A phenylalanine on a helix, with leucines nearby and charged residues around them, marks this site on the target, bacterial L-threonylcarbamoyladenylate synthase. The binder is a helical minibinder of 63 residues.

Target sequence: MFKPADILAIGDQLVQEGVGIFPFDTLLGITGVVSESVIQRIQYIKNRQDQPFILILPEWDQLTDWVAPLSTQQERILKYYWPAPITFIFKKHDRVPDYVTCSKSTIAIRMVEFLPVNFLLEYLKKPVLSTSVNITGEPSCMTVADCPDTIVSQMDFVLDSCKSLYHQPSTIVDLSSEEPICLRQGVIPYETI

Starting binder, the first parent sequence: QLSLAERRRRRRRIRRLFRSLDREDKEEVLDFLADKFVDEEFNEEAEEKIEEILEEILERNRQ

Here is the predicted structure of the unmutated complex.
Amino acid sequence: MFKPADILAIGDQLVQEGVGIFPFDTLLGITGVVSESVIQRIQYIKNRQDQPFILILPEWDQLTDWVAPLSTQQERILKYYWPAPITFIFKKHDRVPDYVTCSKSTIAIRMVEFLPVNFLLEYLKKPVLSTSVNITGEPSCMTVADCPDTIVSQMDFVLDSCKSLYHQPSTIVDLSSEEPICLRQGVIPYETI
Amino acid sequence: QLSLAERRRRRRRIRRLFRSLDREDKEEVLDFLADKFVDEEFNEEAEEKIEEILEEILERNRQ
């Protein structure tokens, strides 16, 4: 088990392509860096091959590496909400490898405001992937104690002593087409601006 | 007690200050948290204390 003092050591594990359970503002997430081997390993652990991850973005200036050019309206929406417990789905940049998105044309991204995540990302200076802590088809785990032993035993790290803030999933809004579409009302309300 | 907007501004400031630290100073902040907030949430009290230690380290570095 890891403690808050271990966040930099967790960052070192991530650089070495380790995967683990990390608390987000919303819920616990299985977390790893963006690489094909990490993604394949998490898919194996979750027994799921086609579920895309959420990209956790450390800084605004990295967004254009991952998404197709945004309209002025899309940029305005993002700046109104982010950083917040809201996930946006974008048309992915052509350079984004298919393994990142499970061959989909879209990518899901968040900018998080939660100090454990923010400290980790300030150390890493690059995004991480996150996905729910569950075997596919089963409910997400709220605490490490609720997590299946088959998942926990395969983790390189587990940060157990920090709690998530909201205990609810993020709101999801699809920005990949001309009109924004709220796919899920989560922690915060989405309202047309 | 701070509003949501005020807490959000504090968190942005904390993030900016932490970013400016070298690894050793980052470890000092995280060690302080481990000593003070064993098994506790990152709540408003924790955020305030993080901000205080960040300011002390940065003032020390300016000397």

Every structure and every effect on binding here is computed, not measured.

## Candidate 1: R8E and L30I

Binder Arg8 forms a salt bridge with target Glu113, and binder Leu30 rests against target Ala5, Ile7, Leu8 and Phe119. Would you keep the R8E/L30I variant or drop it?

Result: Drop it; predicted binding suffers badly, and no reliable pose emerges. The new glutamate may repel target Glu113, and isoleucine may fit poorly, but the effects cannot be separated.

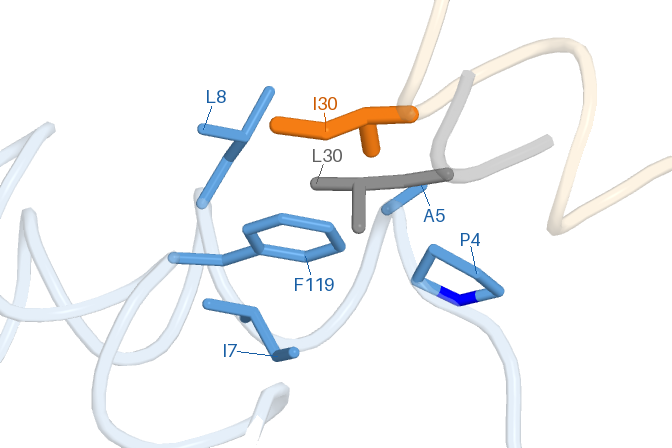
L30I near target Ala5, Ile7, Leu8 and Phe119, with the old side chain gray, the new one orange and target residues blue. These views use one predicted model apiece and draw its polar contacts as dashes; the discussion ignores those that don't recur across predictions.

## Candidate 2: R8A and E47F

Binder Arg8 pairs with target Glu113, while binder Glu47 lies against target Leu115. Do R8A and E47F damage the interface?

Result: Yes, predicted binding suffers. The binder's placement becomes uncertain; the missing charge or the added bulk could be responsible.

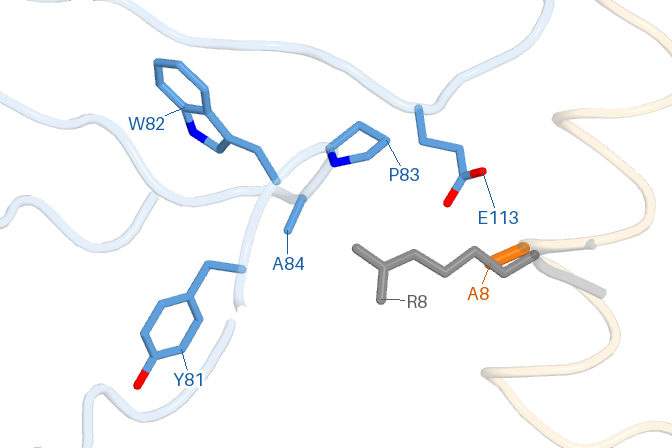
R8A, overlaid on the parent's pose, near target Pro83 and Glu113.

## Candidate 3: I14V and R19Y

Binder Ile14 touches target Leu115 and Phe119, and binder Arg19 forms a salt bridge with target Glu122. What do I14V and R19Y do to binding?

Result: They greatly weaken predicted binding, leaving no dependable pose. Valine offers less nonpolar surface and tyrosine has no positive charge, so both may contribute.

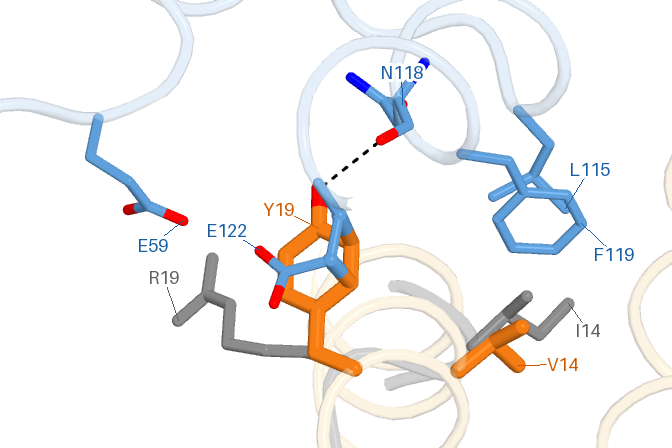
I14V and R19Y near target Leu115, Phe119 and Glu122.

## Candidate 4: R11F

Binder Arg11 lies against target Glu113 and Leu115. How would binding shift if the binder took on R11F?

Result: It is predicted to strengthen greatly, and this becomes the parent sequence. Phe11 keeps both contacts and adds target Phe114, while binder Arg7 takes over from Arg8 in the salt bridge to target Glu113. An aromatic ring probably suits this partly nonpolar patch better than an arginine that only supplies packing.

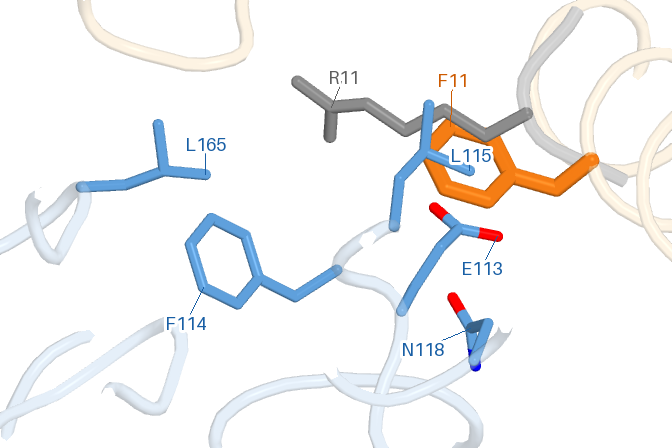
R11F near target Glu113, Phe114 and Leu115.

## Candidate 5: F18L

Binder Phe18 rests on target Phe119. Would F18L count as an affinity-maturing mutation?

Result: No, it erodes predicted affinity. Leu18 still reaches target Phe119, but binder Ile14 no longer does, and binder Arg15 loses its hydrogen bond to target Pro58. The larger ring may help seat this helix.

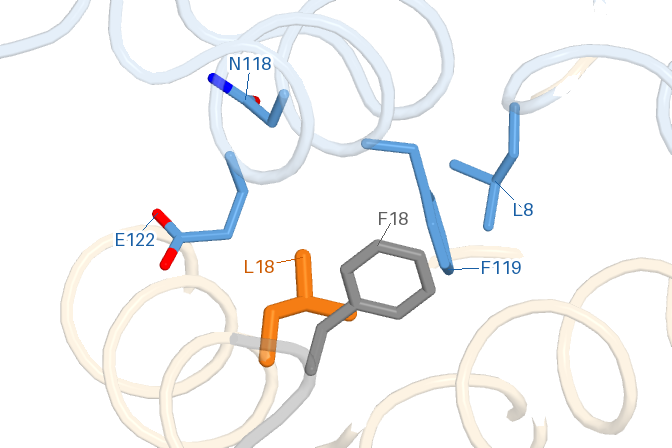
F18L near target Phe119 and Glu122.

## Candidate 6: R15K

Binder Arg15 hydrogen-bonds to the target's Pro58 backbone, touches its Asn118 and forms a salt bridge with its Glu122. Is R15K a gain, a loss or neutral for binding?

Result: Neutral, as modelled, so the parent sequence stays. Lys15 lies against target Asn118 and Glu122 without either polar bond, suggesting that those bonds add little here.

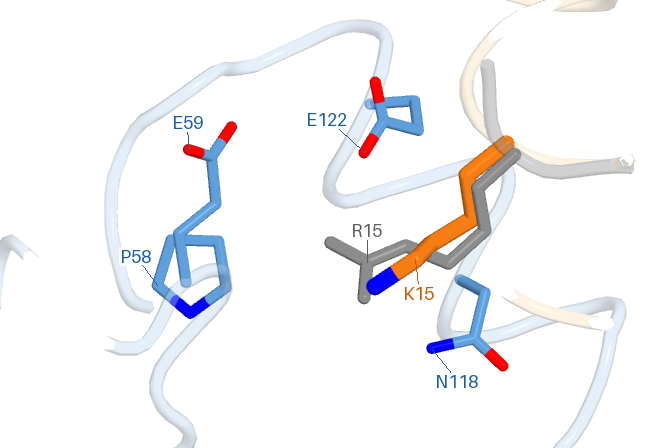
R15K near target Pro58, Asn118 and Glu122.

## Candidate 7: L33W and E41P

Binder Leu33 only grazes target Phe119, and Glu41, in a binder loop, brushes the target loop around Lys163. Would you keep the L33W/E41P variant or drop it?

Result: Keep it; predicted binding improves, and both mutations join the parent sequence. Trp33 spreads across target Pro4, Ile7, Pro116, Phe119 and Cys162, while Pro41 makes only light contact. Tryptophan plausibly fills unused nonpolar space and proline may stiffen the loop, though neither is tested alone.

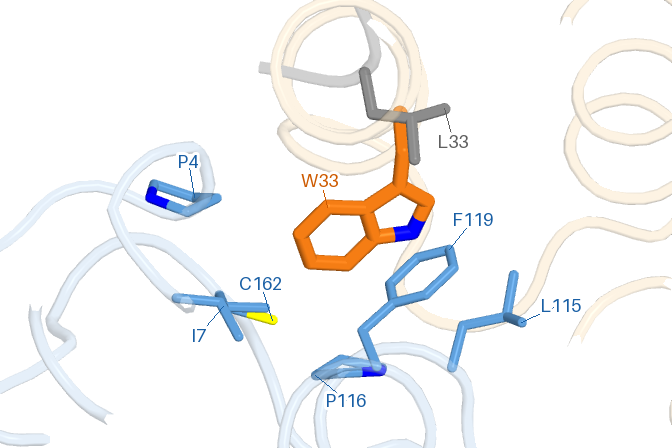
L33W near target Pro4, Ile7, Pro116, Phe119 and Cys162.

## Candidate 8: K26E and A34L

Binder Lys26 touches target Leu8 and Tyr123, and binder Ala34 sits against target Pro4 and Ala5. Can you tell whether K26E and A34L damage the interface?

Result: Yes, binding is expected to suffer severely, and the binder cannot be placed reliably. Leucine may crowd a tight spot, or glutamate may be unwelcome near the target's acidic residues.

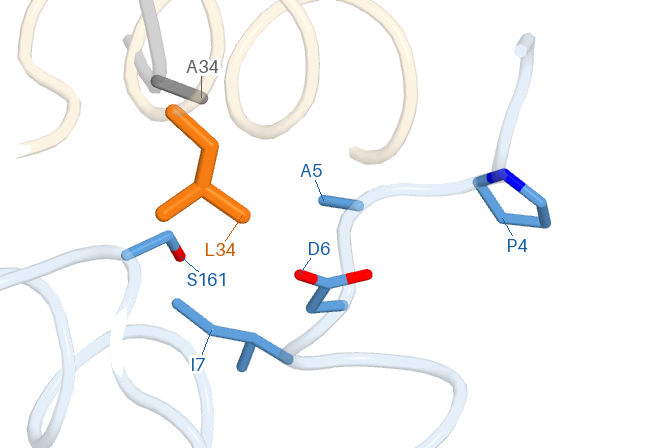
A34L near target Pro4 and Ala5.

## Candidate 9: R23Q and F37Q

Binder Arg23 forms a salt bridge with the target's Asp12, hydrogen-bonds to its Tyr123 and touches its Leu8. Binder Phe37 makes no lasting target contact. What do R23Q and F37Q do to binding?

Result: They sharply weaken computed binding, and the pose moves. Gln23 merely skims target Tyr123, and Gln37 finds no steady partner. The lost salt bridge is a likely cause, although Phe37 might support the binder's own fold.

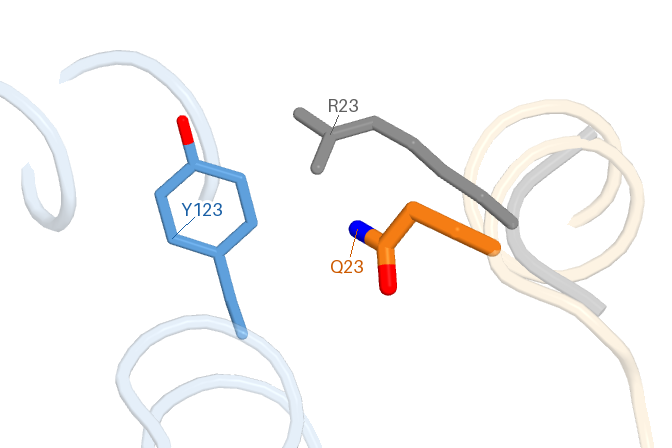
R23Q near target Tyr123, with the old binder overlaid on the new pose.

## Candidate 10: L30A and F42D

Binder Leu30 contacts target Ala5, Ile7, Leu8 and Phe119, while Phe42 in the binder loop touches target Leu165. How would binding shift with L30A and F42D?

Result: It is predicted to strengthen, and this becomes the parent sequence. Both new residues make only glancing contact. Binder Phe11 trades target Phe114 and Leu115 for Pro83, and binder Phe18 gains target Glu122. The contacts do not clearly explain the improvement; perhaps smaller side chains let the binder settle around its bulky Trp33.

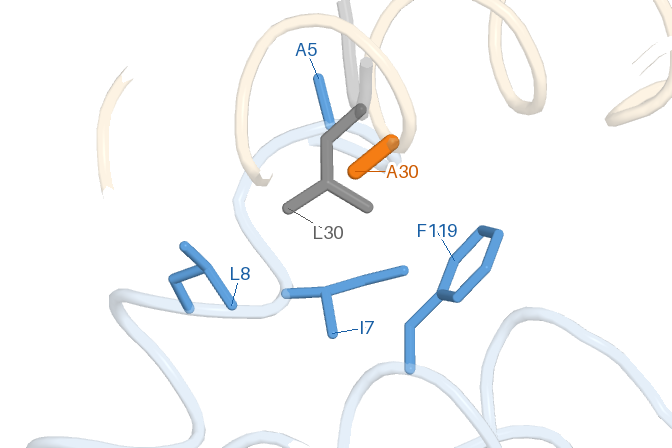
L30A near target Ala5, Ile7, Leu8 and Phe119.

## Candidate 11: F18L and R23H

Binder Phe18 rests on target Phe119 and Glu122, and binder Arg23 engages target Leu8, Asp12 and Tyr123. Would F18L with R23H mature affinity?

Result: No, predicted affinity falls steeply and the binder shifts. Leu18 keeps both contacts, and His23 still bonds to target Tyr123, but the salt bridge disappears. That loss may compound the cost of F18L seen earlier.

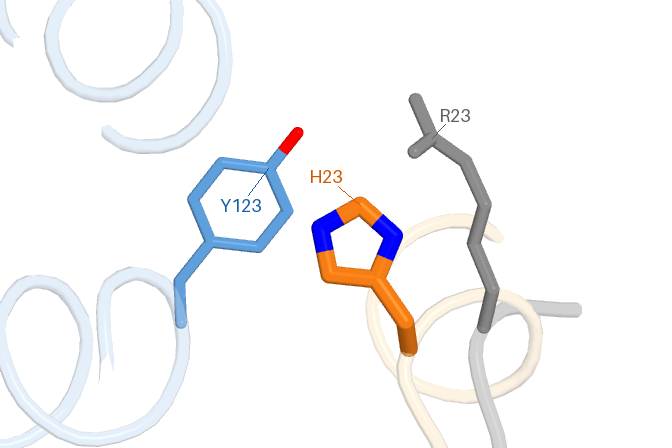
R23H near target Tyr123, with the old binder overlaid on the new pose.

## Candidate 12: R23K and E27K

Binder Arg23 bonds with target Asp12 and Tyr123, and both it and binder Glu27 touch target Leu8. Would you label R23K/E27K a gain, a loss or neutral?

Result: Neutral for predicted binding, so neither mutation is kept. Lys23 preserves both bonds, which suggests that positive charge matters there. Lys27 adds a salt bridge to target Asp6, with no net benefit for the pair.

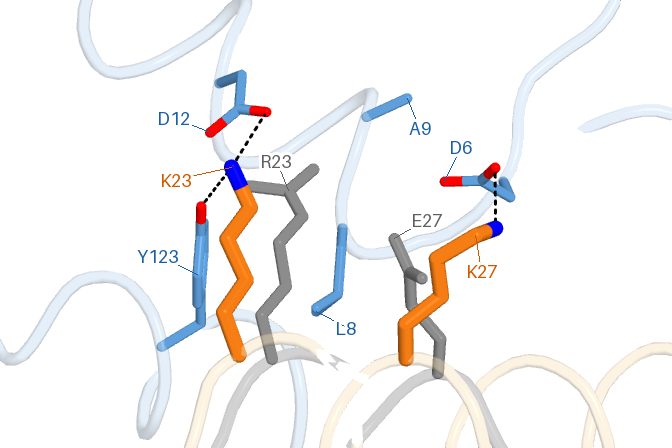
R23K and E27K near target Asp6, Leu8, Asp12 and Tyr123.

## Candidate 13: R15K and N43G

Binder Arg15 bonds with target Pro58 and Glu122. Asn43, in the binder's third helix, hydrogen-bonds to the target's Glu113 backbone and touches its Leu165. Would you keep R15K/N43G or drop it?

Result: Drop it; modelled binding suffers. Lys15 retains both bonds, but Gly43 has no stable hold on the target. Since R15K is neutral in an earlier parent, suspicion falls on glycine, which lacks a side chain and may loosen the helix.

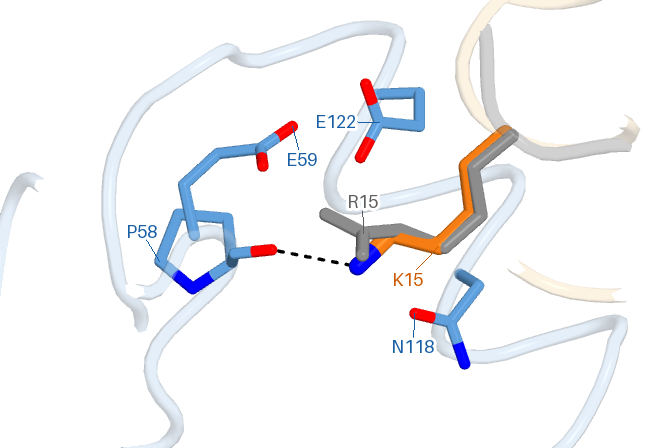
R15K beside target Pro58, Glu59, Asn118 and Glu122.

## Candidate 14: F18N

Binder Phe18 lies across target Phe119 and Glu122. Does F18N damage the interface?

Result: Yes, predicted binding suffers greatly, with no trustworthy pose. Small, polar asparagine is probably an even poorer partner than leucine for the target's aromatic ring.

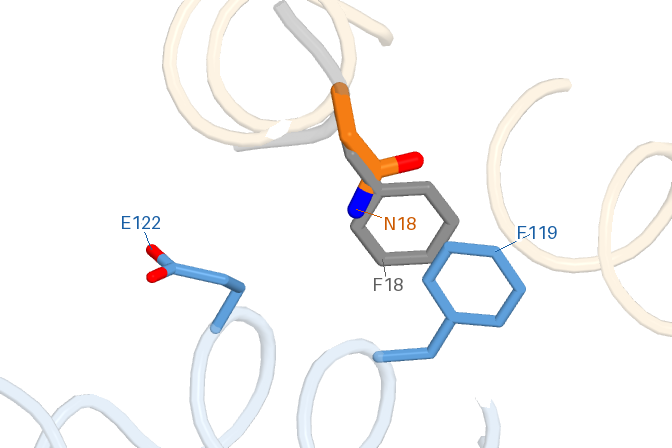
F18N, overlaid on the parent's pose, near target Phe119 and Glu122.

## Candidate 15: K26R and A30D

Binder Lys26 touches target Leu8, and binder Ala30 just reaches target Ala5, Ile7 and Phe119. What do K26R and A30D do to binding?

Result: They drastically weaken predicted binding, and the pose is unresolved. Burying aspartate against nonpolar residues seems costlier than exchanging two positive side chains, but neither mutation is isolated.

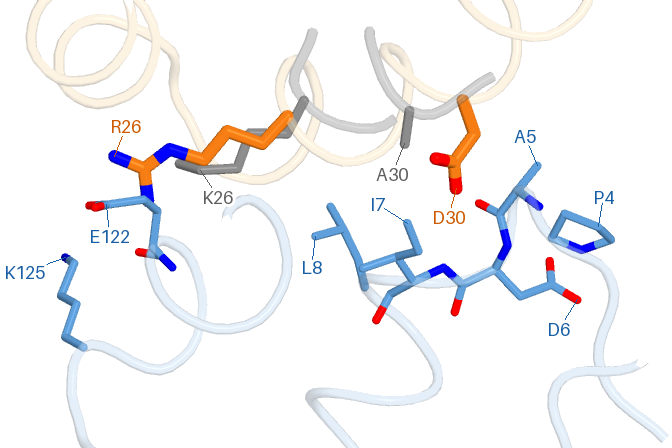
K26R and A30D, overlaid on the parent's pose, near target Ala5, Ile7 and Leu8.

## What this target wants

The best design is candidate 10, which carries R11F, L30A, L33W, E41P and F42D and is predicted to bind far better than the start.

Final sequence: QLSLAERRRRFRRIRRLFRSLDREDKEEVADFWADKFVDEPDNEEAEEKIEEILEEILERNRQ

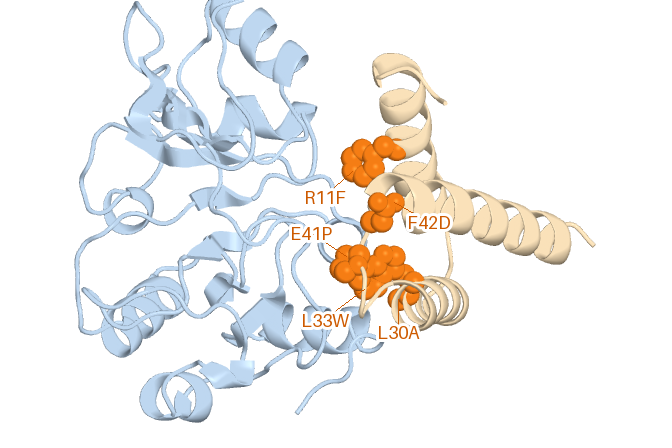
The final complex, with the target pale blue, the binder pale orange and mutated side chains as orange spheres.

The predictions favor three aromatic binder residues: Phe11 near target Pro83 and Glu113, and Phe18 and Trp33 against target Phe119. The evidence for Trp33 is shared with Pro41, just as Ala30 shares its evidence with Asp42.

Around this core, they favor positive side chains facing the target's acids: arginine or lysine at binder position 23 for Asp12, and at position 15 for Glu122. Paired mutations also suggest, less firmly, keeping binder Arg8, Arg19 and Asn43, with small, uncharged residues at positions 30 and 34. On the binder, they argue against shrinking Phe18, removing the charge at position 23, and placing acids at positions 8, 26 or 30.